Side-chain changes in a minibinder for ribonuclease T1

Ribonuclease T1 is a fungal enzyme that cleaves RNA. The site considered here comprises strand residues, the loops around them and a short stretch of helix. An 89-residue minibinder meets it mainly through its first helix and a long loop.

Target sequence: MQLSNLFYYVLATAAAVSAIPTPLDARSPPTDIPSTIHGFPPKDWVCKTSQTKDTTRKFSADYIKQSTEAGLRLRDNGNNPAGGSKYPQFFTNPESISGLEDYKGQTNVDHFPLNYDDSTVFTGGSPTSDARVVYQHTIESDEATFIGVWTHAGRKDGKFEKCTEQ

Starting binder: QETEEERRRRNRRFFRDMQEFWKELMEAIKAGATLAELEALIAEFERQARADGVPEENLSEGDDPDQPPSSAETVGDLRLAVAEPVRQQ

Predicted structure:
Amino acid sequence: MQLSNLFYYVLATAAAVSAIPTPLDARSPPTDIPSTIHGFPPKDWVCKTSQTKDTTRKFSADYIKQSTEAGLRLRDNGNNPAGGSKYPQFFTNPESISGLEDYKGQTNVDHFPLNYDDSTVFTGGSPTSDARVVYQHTIESDEATFIGVWTHAGRKDGKFEKCTEQ
Amino acid sequence: QETEEERRRRNRRFFRDMQEFWKELMEAIKAGATLAELEALIAEFERQARADGVPEENLSEGDDPDQPPSSAETVGDLRLAVAEPVRQQ
């Protein structure tokens, strides 16, 4: 029965070996987003579009997920090479934004545009909406955290306000 | 003559370096660095980025009127951020 125990060890070792090189696979071009994204799956979010009118826009969970993944993909692929996309951008002072106080001193809190059509992932040029997915990621890290949705619409001072998670 | 892969790798390194450099600037501000000292740090970062082939678009101040305050993509955005601290508060 010694050979049976040795065979079992080989199978267990093989399973462990198949799991170990995950960090190298996380650098593969076809999957250039972190393997772990905390806070996924997102919920739906609703953003104000005005400070003086009672108008809002809803963003679906699937569109938020796709838009966050697009921003993460751009950072790990060196941003958009054509057309001069200026996104994602990071917040220089996230603790000055209501809802981001816990991120004081951090330089890896990104934001990426959402389009009001709730379907077209932003690909460059000037954003057509003031709404942004907000997430934390250190470039080249295998982990990220989805935080939520913010907008600067309806604010004269241009400051961001957190949208409403549904 | 730059390949697409070389461009992507250079830009990824630049944006990684931007995340770290902003930490350095914030630490210098906490330590009481003057605006002249902060500009010297930014100028050196910019010189190294330019030597690495980072395009001027990533170094200049943004000219997008829709760019939100308290946000950065370029070295010029960082230069604005240190010169106007109220935008950081």

All structures and outcomes below are computed predictions, and none has been checked by experiment. Each variant is compared with the baseline, the best design so far. Mutated residues always belong to the binder, and the partners they contact belong to the target.

The first variant is K23L/E73T. Lys23, in the first helix, rests on target Thr107, and Glu73, in the loop, on Lys86. Predicted affinity is essentially unchanged. Leu23 keeps the Thr107 contact, while Thr73 hydrogen-bonds to the backbone of Lys86 and Pro88, with no net benefit for the pair.

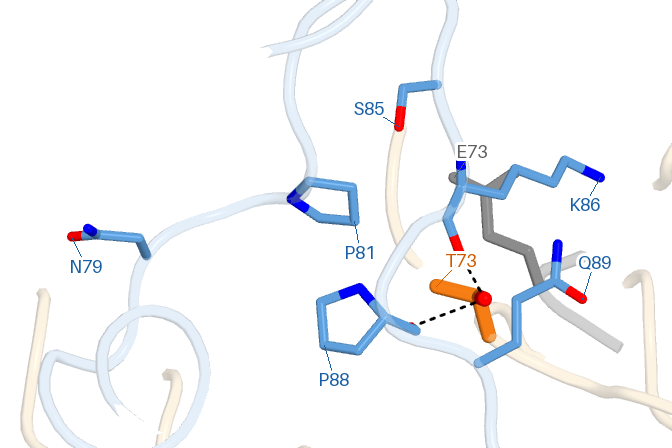
E73T near target Lys86 and Pro88, with the old side chain gray, the new one orange and target residues blue. The close-ups each come from a single predicted structure, whose polar contacts are dashed; the description keeps to bonds found in a majority of the models.

In W22F/S71A, the helical Trp22 starts out against target Phe90, Thr92 and Thr107, hydrogen-bonded to the Thr92 backbone. Loop residue Ser71 touches Gln89 and hydrogen-bonds to His111. Predicted affinity decreases sharply, and the binder cannot be placed reliably. Phenylalanine lacks the indole NH and alanine lacks the hydroxyl, so either lost hydrogen bond could be responsible.

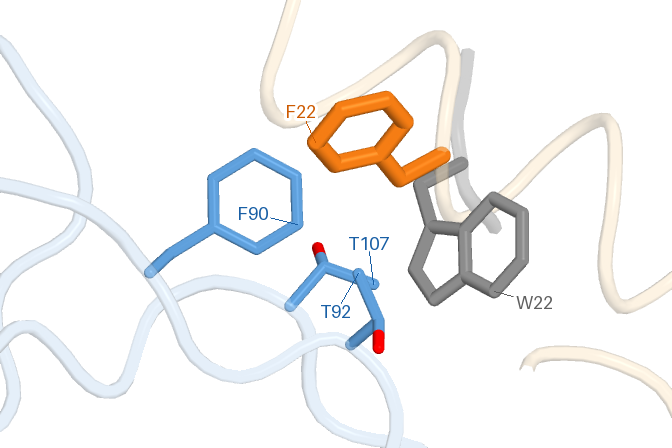
W22F laid onto the earlier pose, with target Phe90, Thr92 and Thr107.

E73Y puts an aromatic ring in place of the glutamate beside target Lys86. The predicted effect is neutral. Tyr73 stays against Lys86 and hydrogen-bonds to Asn80. The binder shifts, bringing its Phe15 onto Arg75 and Gly78 and its Leu78 onto Phe90, but its Gln19 loses a bond to the Ile139 backbone. These changes may cancel.

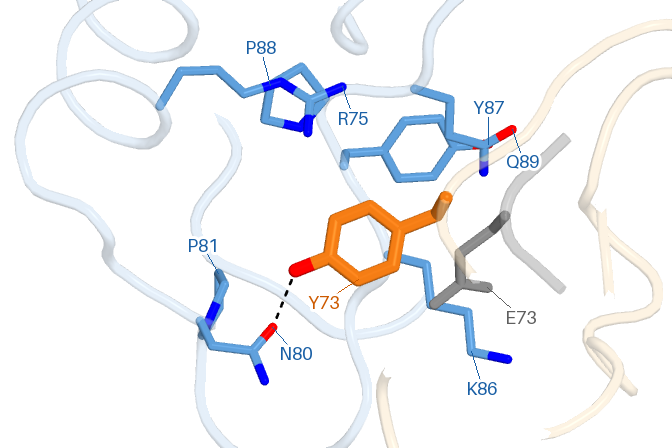
E73Y with target Arg75, Asn80 and Lys86.

Q19N/A72G shortens two side chains. Gln19, in the first helix, lies against target Asn108 and Ile139 and hydrogen-bonds to Thr107 and to the backbone of His137 and Ile139. Ala72 sits on Phe90 and pairs with it backbone to backbone. This variant is far inferior by the score, with no dependable model of the complex. Glycine may loosen the loop and remove useful packing, or asparagine may fit poorly; the two effects cannot be separated.

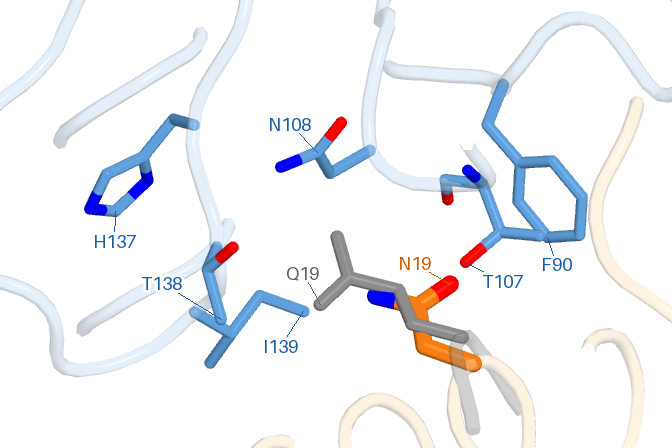
Q19N laid onto the earlier pose, with target Thr107, Asn108, His137 and Ile139.

R8Y/S71R changes Arg8, a helix residue touching target Asn77, and the serine bonded to His111. The predicted effect is strongly negative. Tyr8 spreads over Asp76, Asn77 and Gly78 and bonds to the Asp76 backbone. Arg71 lies against Gln89 and Phe91, without the His111 bond. The binder moves, and its Trp22 leaves Phe90, its Gln19 leaves Asn108 and its Gln67 leaves Gln89. Arginine is plausibly too long here, although Tyr8 may contribute.

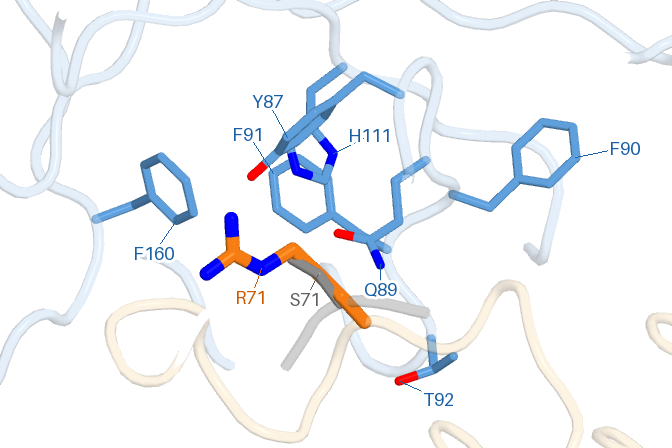
S71R with target Gln89, Phe91, Thr92 and His111.

With E73N, the glutamate against target Lys86 becomes a shorter, neutral amide. Predicted affinity increases, and E73N enters the baseline. Asn73 keeps the Lys86 contact and hydrogen-bonds to both the Lys86 backbone and Arg75. Threonine and tyrosine also removed the charge and formed hydrogen bonds, so the advantage probably lies in the particular reach and geometry of the amide.

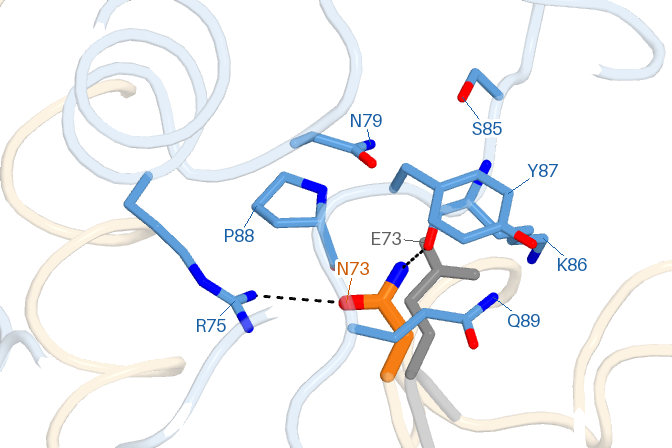
E73N with target Arg75, Lys86 and Pro88.

R8K/S71T makes conservative changes to the arginine on target Asn77 and the serine between Gln89 and His111. Variant and baseline are about level by the score. Lys8 still touches Asn77. Thr71 hydrogen-bonds to Gln89 and rests against Phe91 and His111, while binder Ala81 loses contact with Thr92. A small hydroxyl-bearing residue seems to suit position 71, even with a different bonding partner.

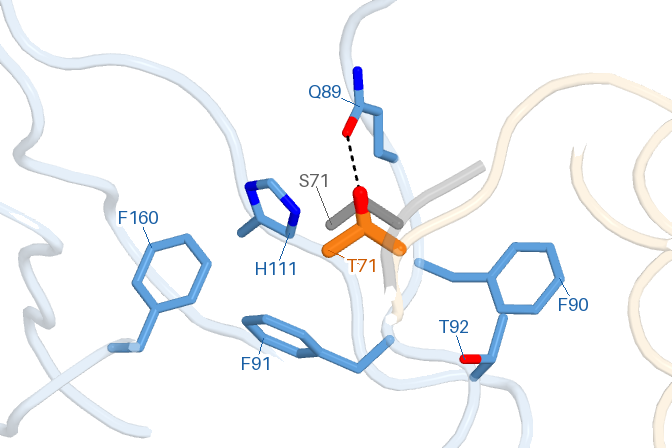
S71T with target Gln89, Phe91 and His111.

Next is R16D/A72V. Arg16 extends from the first helix onto target Ile139, and Ala72 lies on Phe90. Predicted affinity decreases. Asp16 scarcely reaches Ile139. Val72 preserves the backbone pairing and also touches Thr92, but the binder shifts and its Gln19 lets go of Asn108, His137 and Ile139. The branched valine may crowd the strand, or the aspartate may be unwelcome near the target's acidic Glu140.

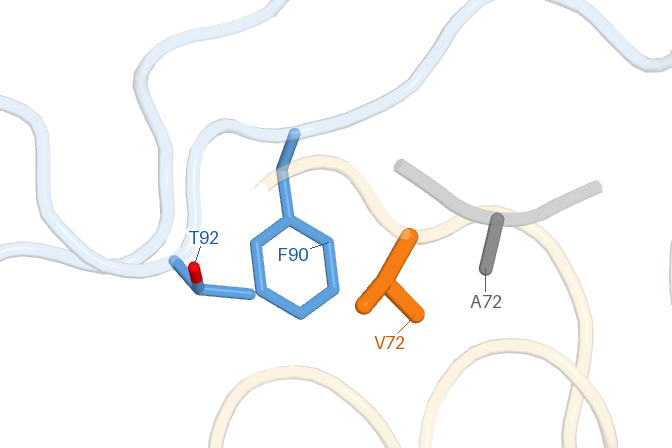
A72V with target Phe90 and Thr92.

In E5D/S70T, the helical Glu5 only grazes target Arg27 and Pro29, whereas Ser70 hydrogen-bonds to Thr92 through its own backbone. There is no appreciable predicted effect. Asp5 has no stable partner, and Thr70 keeps the Thr92 bonds despite a shift that separates binder Ala81 from that residue. Bonds made by the main chain can evidently survive a change of side chain.

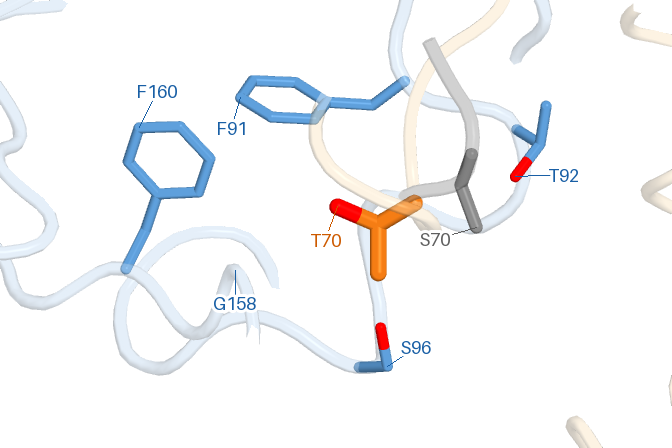
S70T with target Phe91, Thr92 and Ser96.

M26R alters a first-helix methionine that has no persistent target contact in this baseline. Predicted affinity stays about the same. Arg26 hydrogen-bonds to Asn93 and forms a salt bridge with Glu95, while the binder shifts and its Ala81 leaves Thr92. Charge pairs at the edge of an interface often barely repay the water they displace, which may apply here.

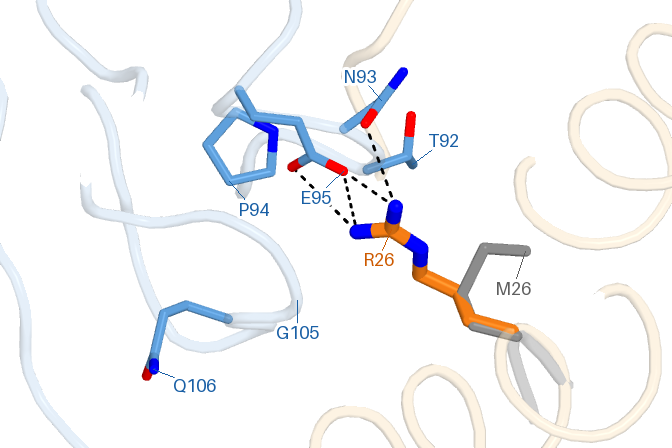
M26R near target Asn93 and Glu95, with the old binder laid onto the new pose.

R7L/F15E changes two residues of the first helix. Arg7 has no steady partner, and Phe15 lightly brushes target Arg75 and Ile139. The variant is inferior by the score. Leu7 remains free of the target. Glu15 forms a salt bridge with Arg75, bonds to Asn80 and touches Ile139, and in the shifted pose binder Asn73 trades Arg75 for Asn80. Partly burying a charge in place of an aromatic ring may cost more than these bonds return, though R7L could share the blame.

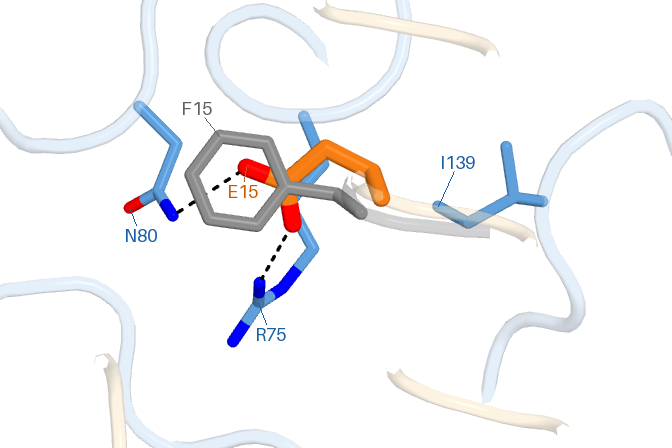
F15E near target Arg75, Asn80 and Ile139, with the old binder laid onto the new pose.

R7L/A72E combines the same change at the unengaged Arg7 with replacement of the alanine on target Phe90. The predicted effect is negative. Leu7 again finds no partner. Glu72 keeps the backbone pairing, but its packing moves from Phe90 to Thr92, and the shifted binder gains hydrogen bonds from Asn11 to Asn80 and from Ser71 to Gln89. A carboxylate is probably a poor substitute for a methyl group beside Phe90, but the influence of R7L is again unresolved.

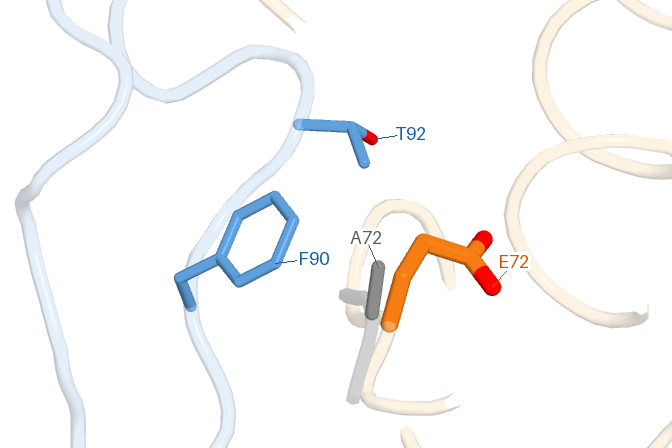
A72E with target Phe90 and Thr92.

E57D shortens a loop glutamate that is only just in contact with target Lys86. Predicted affinity hardly moves. Asp57 forms a salt bridge with Lys86, binder Arg7 bonds to Asn79, and Phe15 settles on Arg75 and Ile139, while Ala81 leaves Thr92. The contacts do not explain the absence of a gain.

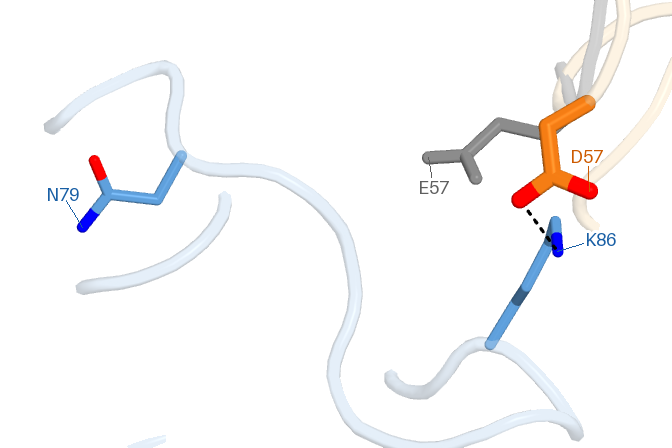
E57D with target Asn79 and Lys86.

Q19T replaces the glutamine that reaches target Asn108 and the backbone of His137 and Ile139. By the score, it is comparable to the baseline. Thr19 gives up those contacts, keeps the main-chain bond to Thr107 and leans on Phe90. As the binder shifts, its Arg12 replaces Arg16 on Ile139, and Ser71 bonds to Gln89. The glutamine's hydrogen bonds thus appear replaceable, which casts more suspicion on the glycine in Q19N/A72G.

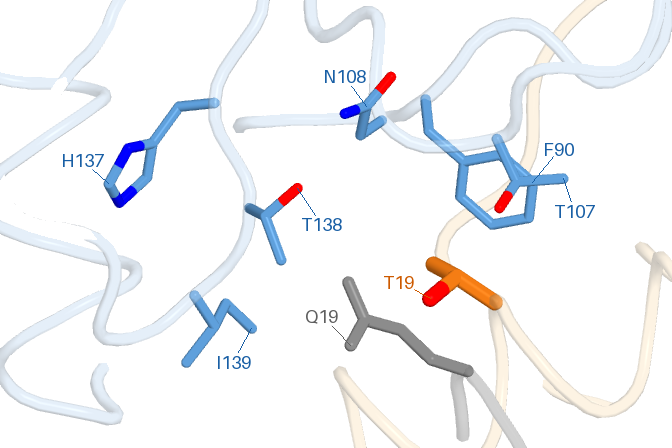
Q19T with target Phe90, Thr107, His137 and Ile139.

N58F/S71W brings two aromatic residues into the loop. Asn58 has no regular target contact, and Ser71 lies against Gln89, bonded to His111. Predicted affinity decreases greatly, and no trustworthy binding pose emerges. Tryptophan probably overfills the space that serine and threonine fit, although this variant alone cannot exclude an effect of Phe58.

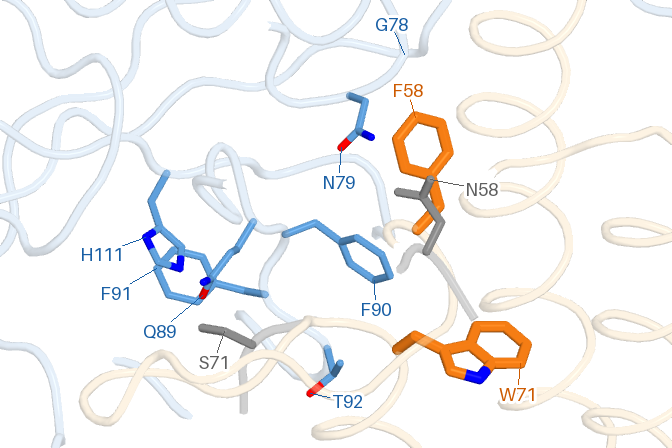
S71W and N58F laid onto the earlier pose, with target Asn79, Gln89, Phe91 and His111.

N58F/S70G pairs the same change at the unpartnered Asn58 with removal of the side chain from Ser70, whose backbone bonds to target Thr92. The variant is superior by the score, and both mutations join E73N in the baseline. Phe58 lies against Pro81, Gly70 keeps the Thr92 bonds, and binder Arg7 gains a bond to Asn79. Aromatic rings pack well on proline, and glycine may let the loop adopt a better conformation, so either could supply the gain. The result also points to Trp71 as the problem in the preceding variant.

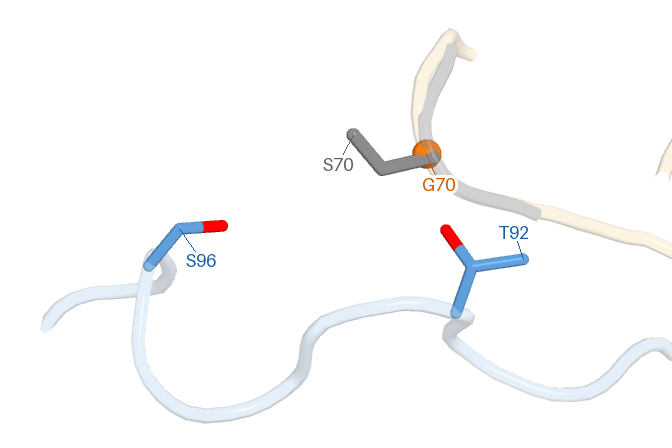
S70G with target Thr92 and Ser96.

F21L/M26R changes the first helix at Phe21, which has no steady target contact, and Met26, which now skims Asn93. The predicted effect is negligible. Leu21 does not engage the target, and Arg26 again bonds to Asn93 and pairs with Glu95. In this baseline too, the peripheral salt bridge brings no evident advantage.

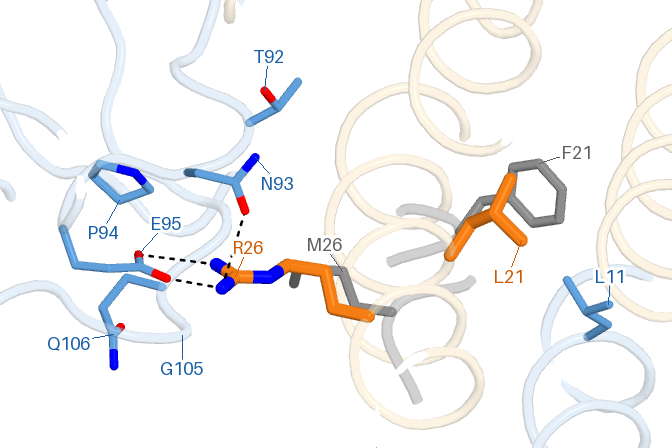
M26R and F21L with target Asn93 and Glu95.

G62S/T74S alters two loop residues, neither in lasting contact with the target. Predicted affinity remains much as it was. Ser62 comes just within reach of Lys86, Ser74 has no partner, and a shift brings binder Lys23 onto Thr107. Such marginal contacts probably contribute little.

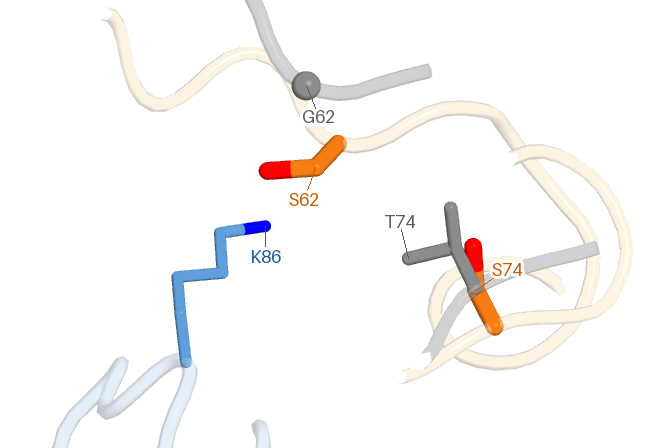
G62S and T74S with target Lys86.

The best design overall is N58F/S70G/E73N. It is far superior to the starting binder by the score, and its interface is modelled with confidence.

Final binder: QETEEERRRRNRRFFRDMQEFWKELMEAIKAGATLAELEALIAEFERQARADGVPEEFLSEGDDPDQPPGSANTVGDLRLAVAEPVRQQ

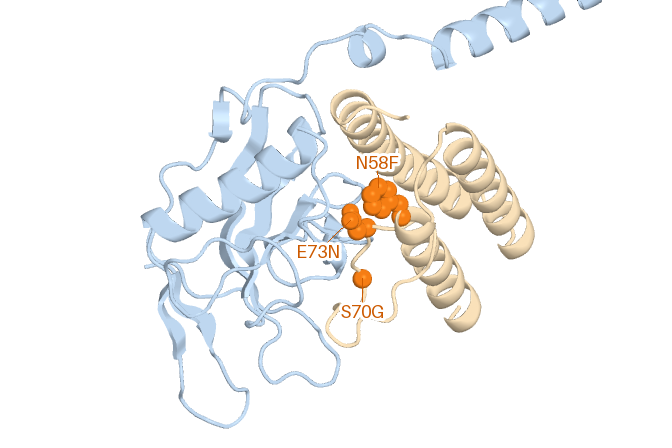
The final complex, with the target pale blue, the binder pale orange and the side chains that differ from the start as orange spheres.

The predictions favor a binder whose loop pairs its backbone with target Phe90 and Thr92 and presents small side chains there. Position 70 accepts glycine, serine or threonine, with glycine in the best design. Position 71 suits serine or threonine beside Gln89 and His111, and position 72 suits alanine against Phe90. Asparagine is preferred at 73, where it bonds to the Lys86 backbone; its bond to Arg75 does not persist in the final model. Phenylalanine at 58 covers Pro81, though its benefit is not separated from that of Gly70.

In the first helix, the predictions favor keeping Trp22 against target Phe90, Thr92 and Thr107, and Phe15 against Asn80 and Pro81. Arg12 and Arg16 touch Ile139 and form salt bridges with Glu140 in the final model, while position 19 accepts glutamine or threonine.

The substitutions to avoid, all judged from paired mutations, are bulky residues at 71, glycine, valine or glutamate at 72, acidic residues at 15 or 16, and loss of the hydrogen-bonding groups at 22 and 71 together. Extra salt bridges to target Lys86 or Glu95 offer no clear gain in predicted affinity.